# Varying an antibody Fv against a TRASH domain-containing protein

A glutamate on one of the target's helices stood out in this site, met by arginines and aromatic rings from both antibody chains. The target was a TRASH domain-containing protein from the Parcubacteria group, and the binder was an antibody Fv.

Target sequence: MENKSKIKSLVKKLIKFGFSVKLKTSGQKDPVCGMQATDAITYTYKSQAYFFCSDHCREQFEKEPERYIPK

Starting binder: VH: EVQLVESGGGLVQPGGSLRLSCAASGFTFSELGMNWVRQAPGKGLEWVGQILTEARSYTTHYAESVKGRFTISRDDSKNSLYLQMNSLKTEDTAVYYCARDTQGRRIFIRYWGQGTTVTVSS VL: DIVMTQTPLSLSVTPGQPASISCKSSQSLVDSHGVNLLNWVLQKPGQSPQRLIYEVPYRSSGVPDRFSGSGSGTDFTLKISRVEAEDVGVYYCMQNYNLVTFGQGTKLEIK

Predicted starting complex, target first:
Amino acid sequence: MENKSKIKSLVKKLIKFGFSVKLKTSGQKDPVCGMQATDAITYTYKSQAYFFCSDHCREQFEKEPERYIPK
Amino acid sequence: EVQLVESGGGLVQPGGSLRLSCAASGFTFSELGMNWVRQAPGKGLEWVGQILTEARSYTTHYAESVKGRFTISRDDSKNSLYLQMNSLKTEDTAVYYCARDTQGRRIFIRYWGQGTTVTVSS
Amino acid sequence: DIVMTQTPLSLSVTPGQPASISCKSSQSLVDSHGVNLLNWVLQKPGQSPQRLIYEVPYRSSGVPDRFSGSGSGTDFTLKISRVEAEDVGVYYCMQNYNLVTFGQGTKLEIK
């Protein structure tokens, strides 16, 4: 009971200070580095969208897409 | 080869309007966001704005200095980017570059055009 | 707006000598993945701008390894280990953390 109330208060403080709480999406990982990707960085190859954690990873994928696609 | 060619620059009086064009080739134009960047004579670079893809509803963003006066649009069937400039001021005098972005929302400028010159003078 | 401040605004360098350009931002440019959203652009005389460094420290394709970017957060540096005549131009730092803003530019000349 008390722990749930303290957690709610902490979350409200984080939001008040401009921190965002992002829910992780399952199944979307950067094919180059394996880390959780952002939907802000994307590249479409052979009609399939891929997502990345950085533009560096996206540029690596663009150079050699097949290297990073599971067979 | 990626090519971006701006046109439509010229001399215009303060308060006037002008429309710039950018013709794109060497890539699938409709898949990428596009940007406008300007450079006043003897000054540094200033980002003007962006337009995203159809998949992102052609969303636009603008620098505060041009918001409300400039409008970015695109015609994917013509591989063309446009900048409509209204209520022009002398401080809008610059070389205007179009610049290619990526597929995503994050602005990432990799390729630049040759620029077209706009002069706003009485 | 994120303000980008470059120093120096002008550099005069003897060929073969190193050069260093500082860029400071008014807020951190590190995103939630630890990526530095700071880039370096060169505009050579009479030419359009060209990308040198992106997401510090990565060099663009075709950029010589005498160019290097370093730093994190609010403090970034571009270094040229040995300046060549072809390196003349104006260097801009550019943030893409929130929209885009450029530094004022640093003019590099050969003396």

Every complex described here was modelled, so both the structures and the binding outcomes are predictions, not measurements. Numbering runs sequentially along each chain.

That glutamate, target E59, shared its helix with D55 and H56, which faced CDR-L2. CDR-H3 reached the same helix and also ran along target residues D39 to T44. Each step below was made on, and compared with, the best design so far, called the baseline.

## Step 1: VL Y54V

The VL Y54V variant was predicted to keep its affinity. The framework tyrosine had packed against target H56 and E59 and hydrogen-bonded to both, whereas valine only grazed D55. Packing shifted elsewhere, with some contacts lost and others gained, including VH F108 against target I41, which may have compensated. The baseline kept its tyrosine.

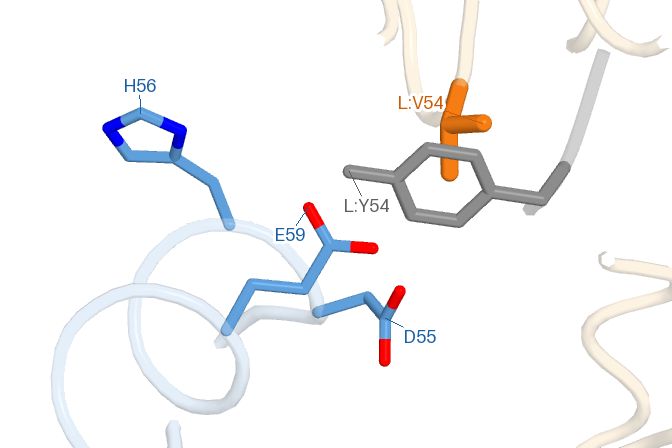
VL Y54V, with the old side chain in gray, the new one in orange, and target D55, H56 and E59 in blue. Only one of the repeated predictions is pictured each time, with dashes for its possible hydrogen bonds; a bond that most other predictions lack is treated as absent in the text.

## Step 2: VH R110N/VL Y54R

Following VH R110N/VL Y54R, computed affinity fell far below the baseline's. VH R110 in CDR-H3 had formed salt bridges with target E59 and E62, and VL Y54 had also held E59. The variant could not be placed reliably on the target. Disturbing both partners of that glutamate may have been too much, but neither substitution could be blamed alone.

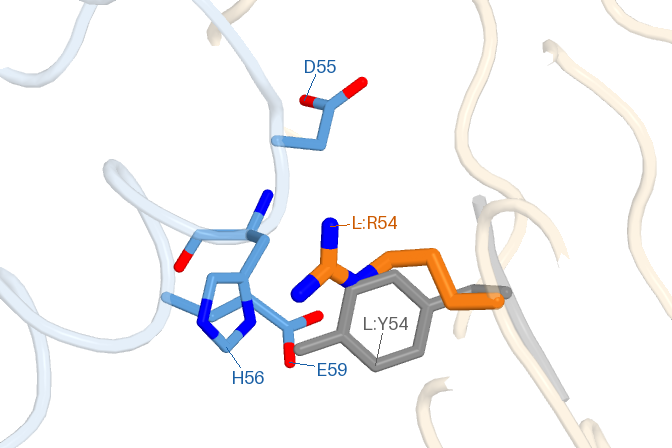
VL Y54R near target D55, H56 and E59, with the variant laid onto the earlier design's pose.

## Step 3: VH R106L

The binder with VH R106L was expected to bind far less avidly than the baseline. This CDR-H3 arginine had lain against target I41 and made a backbone-to-backbone hydrogen bond with A40. Leucine could in principle keep that bond, yet no dependable pose emerged, suggesting that arginine's length or charge mattered.

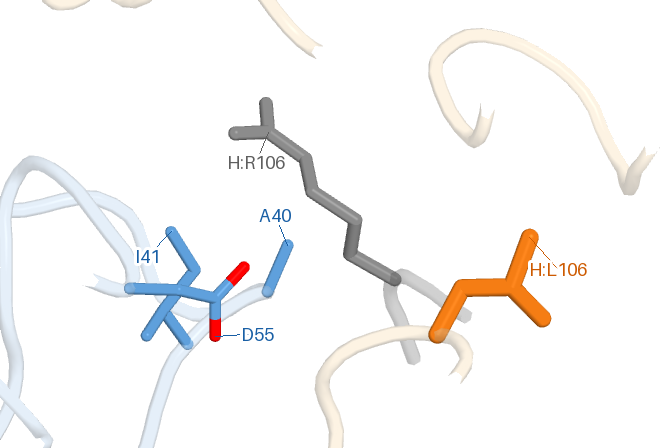
VH R106L near target A40, I41 and D55, overlaid on the earlier design's pose.

## Step 4: VH F108K

VH F108K disfavored complex formation in the model. The CDR-H3 phenylalanine had rested against target D55 and E59, and the lysine variant's placement was uncertain. Lysine might seem suited to those acids, but target R58 and the loop's own arginines may have made another positive charge unwelcome.

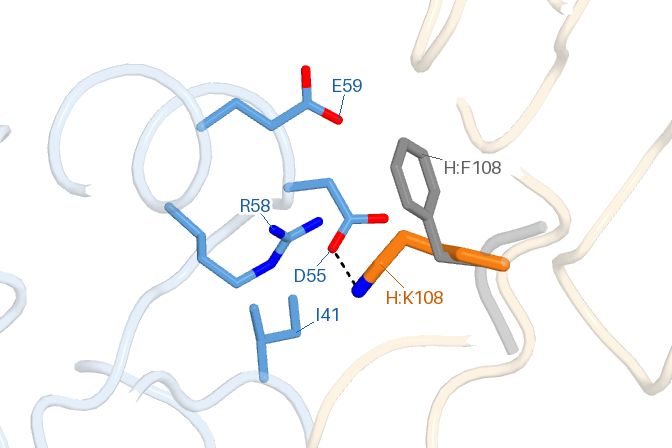
VH F108K with target I41, D55, R58 and E59.

## Step 5: VH F108P/VL Y54F

After VH F108P/VL Y54F, the binder was predicted to bind much more loosely. Both original rings had touched the target helix, and the variant had no trustworthy pose. Proline may have distorted CDR-H3, while phenylalanine lacked tyrosine's hydrogen-bonding hydroxyl. Their effects could not be separated.

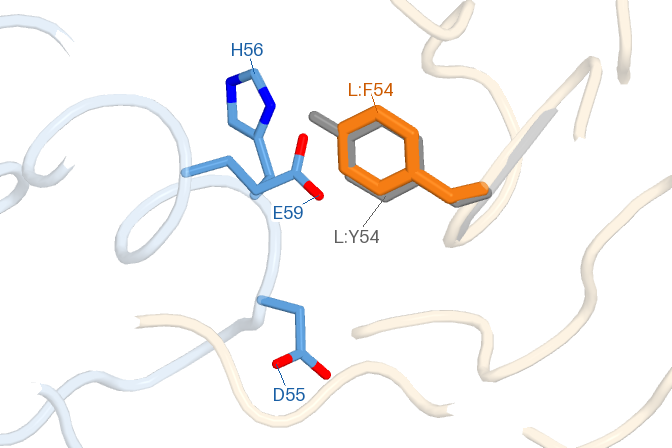
VL Y54F beside target D55, H56 and E59, superimposed on the earlier design's pose.

## Step 6: VH L32Y

For VH L32Y, predicted binding was higher. The CDR-H1 leucine had made no lasting contact, and the longer tyrosine just reached target Y43. Meanwhile, VH R110 no longer sat close to the like charge of target R58, although VH T102 and Q103 lost packing against R58 and T44, respectively. These small shifts did not clearly explain the gain. VH Y32 entered the baseline.

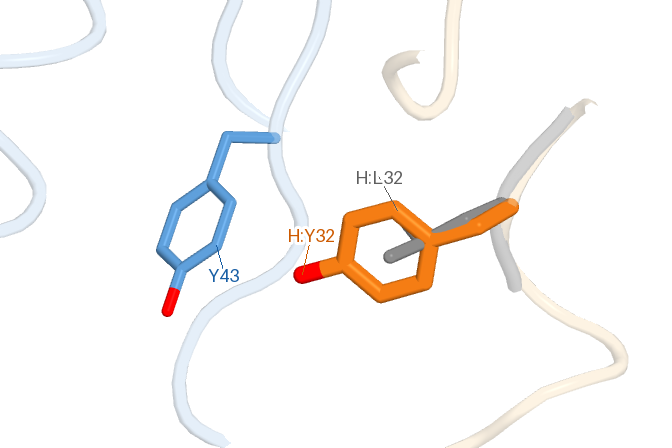
VH L32Y beside target Y43, with the old binder laid onto the new pose.

## Step 7: VH R105S

The VH R105S variant roughly kept its modelled affinity. Serine gave up this CDR-H3 arginine's salt bridge with target D39 and its packing against A40, but preserved the backbone hydrogen bond to A40. The main chain therefore seemed to matter more than the side chain here. The baseline retained arginine.

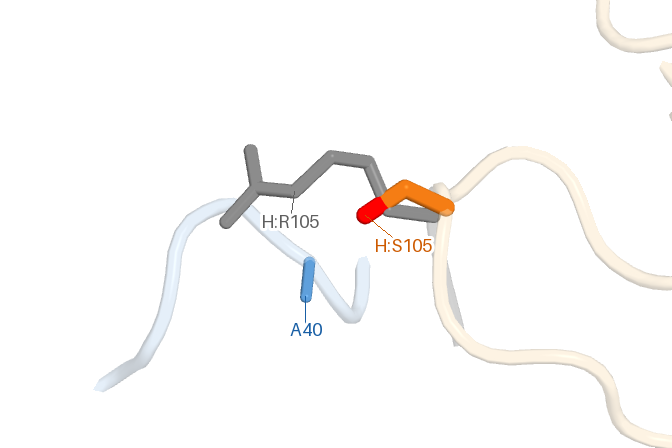
VH R105S beside target A40, with the old binder overlaid on the new pose.

## Step 8: VH R56N

Predicted affinity increased over the baseline following VH R56N. The CDR-H2 arginine had hydrogen-bonded to the backbone of target D39, whereas asparagine made no persistent contact. VH R105, however, now packed against D39, so the shorter, neutral side chain may have eased crowding or repulsion between the arginines. VH N56 was carried forward.

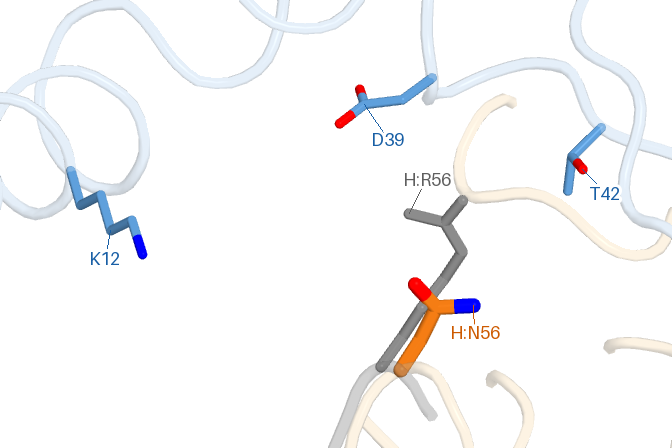
VH R56N with target K12, D39 and T42.

## Step 9: VL E55N

With VL E55N, the binder was expected to bind less avidly than the baseline. The CDR-L2 glutamate had packed against target S54 and D55 and hydrogen-bonded to the backbone of D55 and H56. Asparagine only brushed D55 and H56. Removing a negative charge near target D55 apparently did not repay the lost bonds.

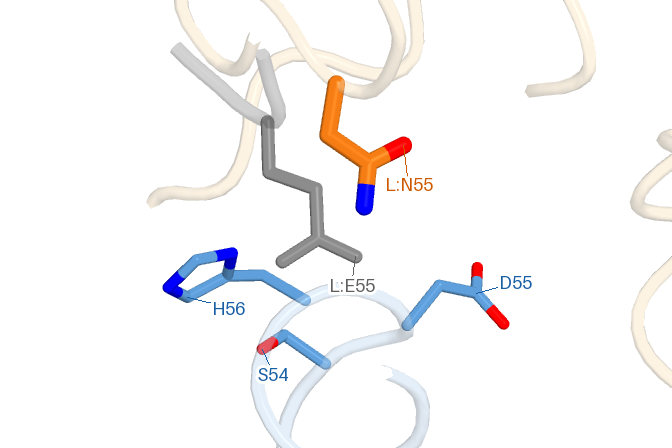
VL E55N with target S54, D55 and H56.

## Step 10: VL E55I

VL E55I was predicted to disfavor complex formation. Isoleucine packed against target D55 and H56, but its side chain could not hydrogen-bond, and VH R105 lost its packing against target D39. Together, the two substitutions at VL E55 suggested that a carboxylate suited the start of this helix, where backbone NH groups typically lack partners. Glutamate stayed.

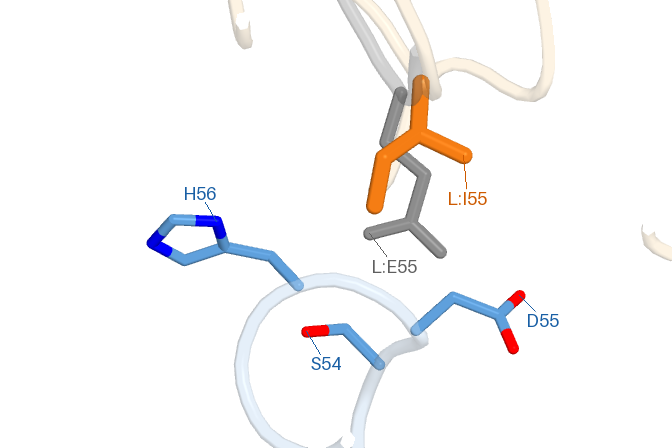
VL E55I with target S54, D55 and H56.

## Step 11: VL Y58F

After VL Y58F, the binder was predicted to bind about as before. Either ring at this CDR-L2 position leaned on target H56, implying that the hydroxyl added little. The baseline was unchanged.

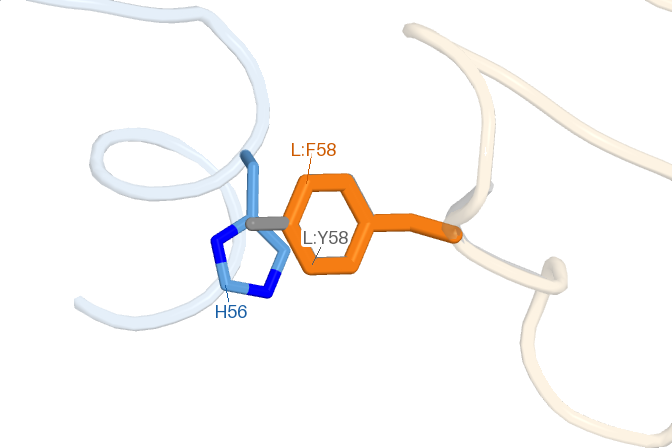
VL Y58F beside target H56.

## Step 12: VH R106Y

For VH R106Y, computed binding was much lower. With no reliable pose, the fate of the contacts with target A40 and I41 was unclear. Neither an aliphatic nor an aromatic residue had stood in for this arginine, strengthening the inference that the position needed a long, flexible, positive side chain.

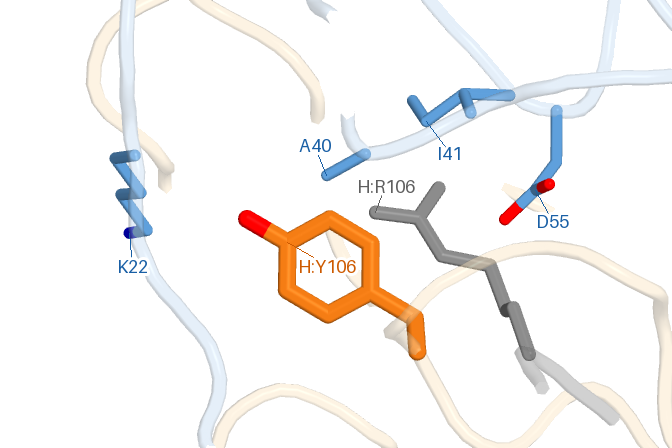
VH R106Y with target K22, A40, I41 and D55.

## Step 13: VL H33M

The VL H33M variant held its predicted affinity. The CDR-L1 histidine had hydrogen-bonded to the backbone of target Q36 and touched C53, while methionine settled against T38 instead. One set of loop contacts seemed about as useful as the other, and histidine remained.

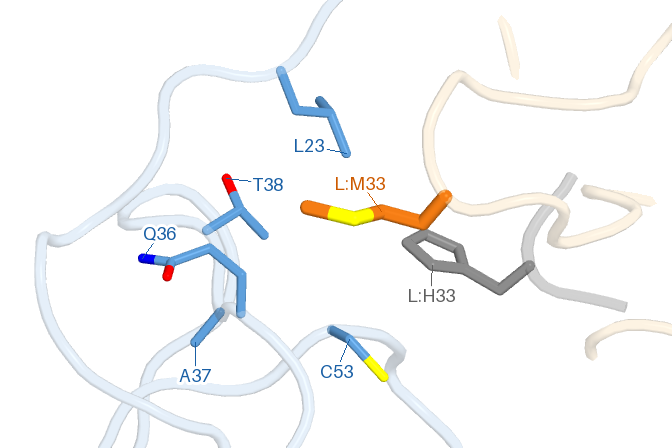
VL H33M with target L23, Q36, A37, T38 and C53.

## Step 14: VH G104L

Modelled affinity decreased sharply from the baseline following VH G104L. The CDR-H3 glycine had only skimmed target A40 and T42, but its neighbors were hydrogen-bonded to the target backbone. The variant could not be positioned with confidence, perhaps because leucine lacked room or could not adopt glycine's backbone shape.

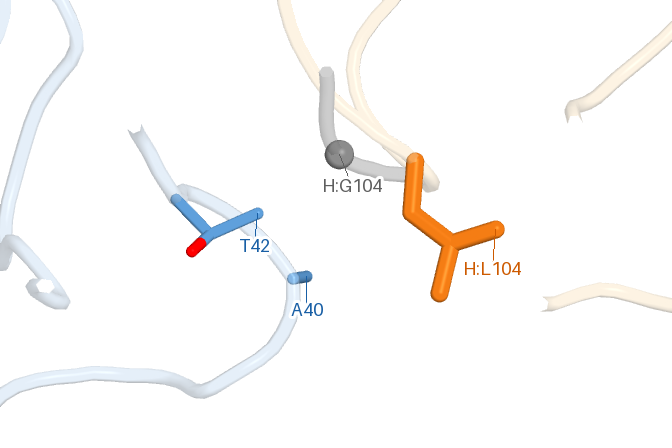
VH G104L near target A40 and T42, laid onto the earlier design's pose.

## Step 15: VH A55L/F108S

The binder with VH A55L/F108S was expected to bind more avidly than the baseline. In CDR-H2, alanine had made no stable contact, whereas leucine packed against K13, L14 and F17 on another target helix. Neighboring VH E54 also met target F17, and VL Y54 gained packing against target D55. In CDR-H3, serine only grazed target D55, R58 and E59, giving up phenylalanine's closer fit. The new hydrophobic contact was a plausible source of the gain, but neither substitution was tested alone. Both were kept.

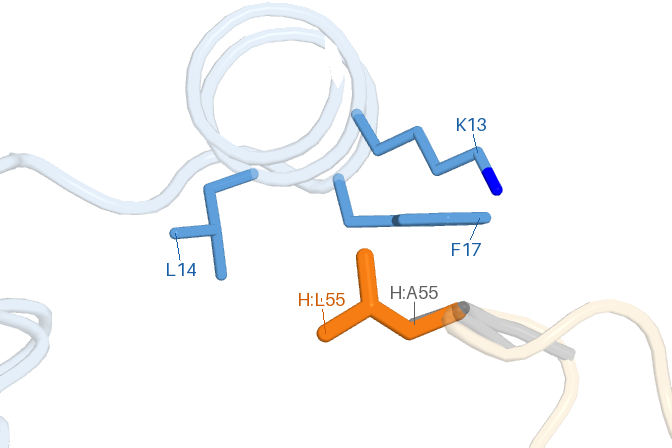
VH A55L with target K13, L14 and F17, the old binder laid onto the new pose.

## The resulting design

The best design combined VH L32Y/A55L/R56N/F108S with an unchanged VL. It was predicted to bind far better than the start, and its modelled interface was moderately confident.

Final binder: VH: EVQLVESGGGLVQPGGSLRLSCAASGFTFSEYGMNWVRQAPGKGLEWVGQILTELNSYTTHYAESVKGRFTISRDDSKNSLYLQMNSLKTEDTAVYYCARDTQGRRISIRYWGQGTTVTVSS VL: DIVMTQTPLSLSVTPGQPASISCKSSQSLVDSHGVNLLNWVLQKPGQSPQRLIYEVPYRSSGVPDRFSGSGSGTDFTLKISRVEAEDVGVYYCMQNYNLVTFGQGTKLEIK

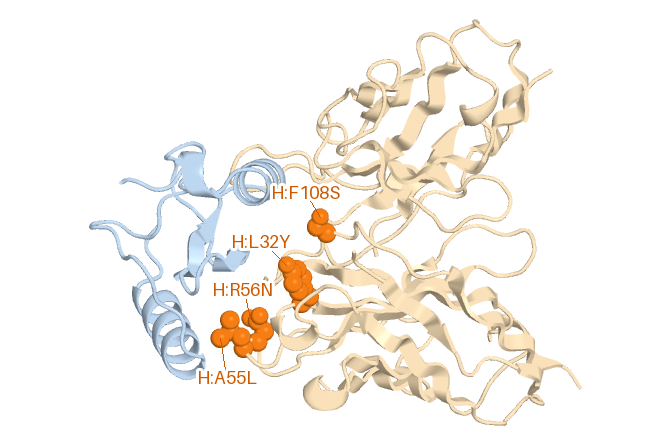
The whole final complex, with the target in pale blue, the binder in pale orange, and side chains that differ from the start as orange spheres.

## What this target wants from a binder

The predictions favored a CDR-H3 that followed the target backbone, with VH Q103 bonded to T44 and the main chain of VH R105 and R106 bonded to A40. They preferred glycine at VH 104 and arginine at VH 106, while VH 105 tolerated serine.

At the target helix beginning with D55, they favored glutamate at VL 55 despite the nearby like charge, and accepted either tyrosine or phenylalanine at VL 58. VH R110 and VL R51 supplied salt bridges to target E59. VL Y54 and H33 contributed contacts, but each tolerated a replacement.

The better-ranked designs also had tyrosine at VH 32 and a short, neutral asparagine at VH 56. The best added leucine at VH 55 against target L14 and F17, paired with serine at VH 108. The predictions argued against bulk at VH 104, hydrophobic replacements at VH 106, lysine at VH 108, loss of the VL 55 carboxylate, and the pairs VH R110N/VL Y54R and VH F108P/VL Y54F.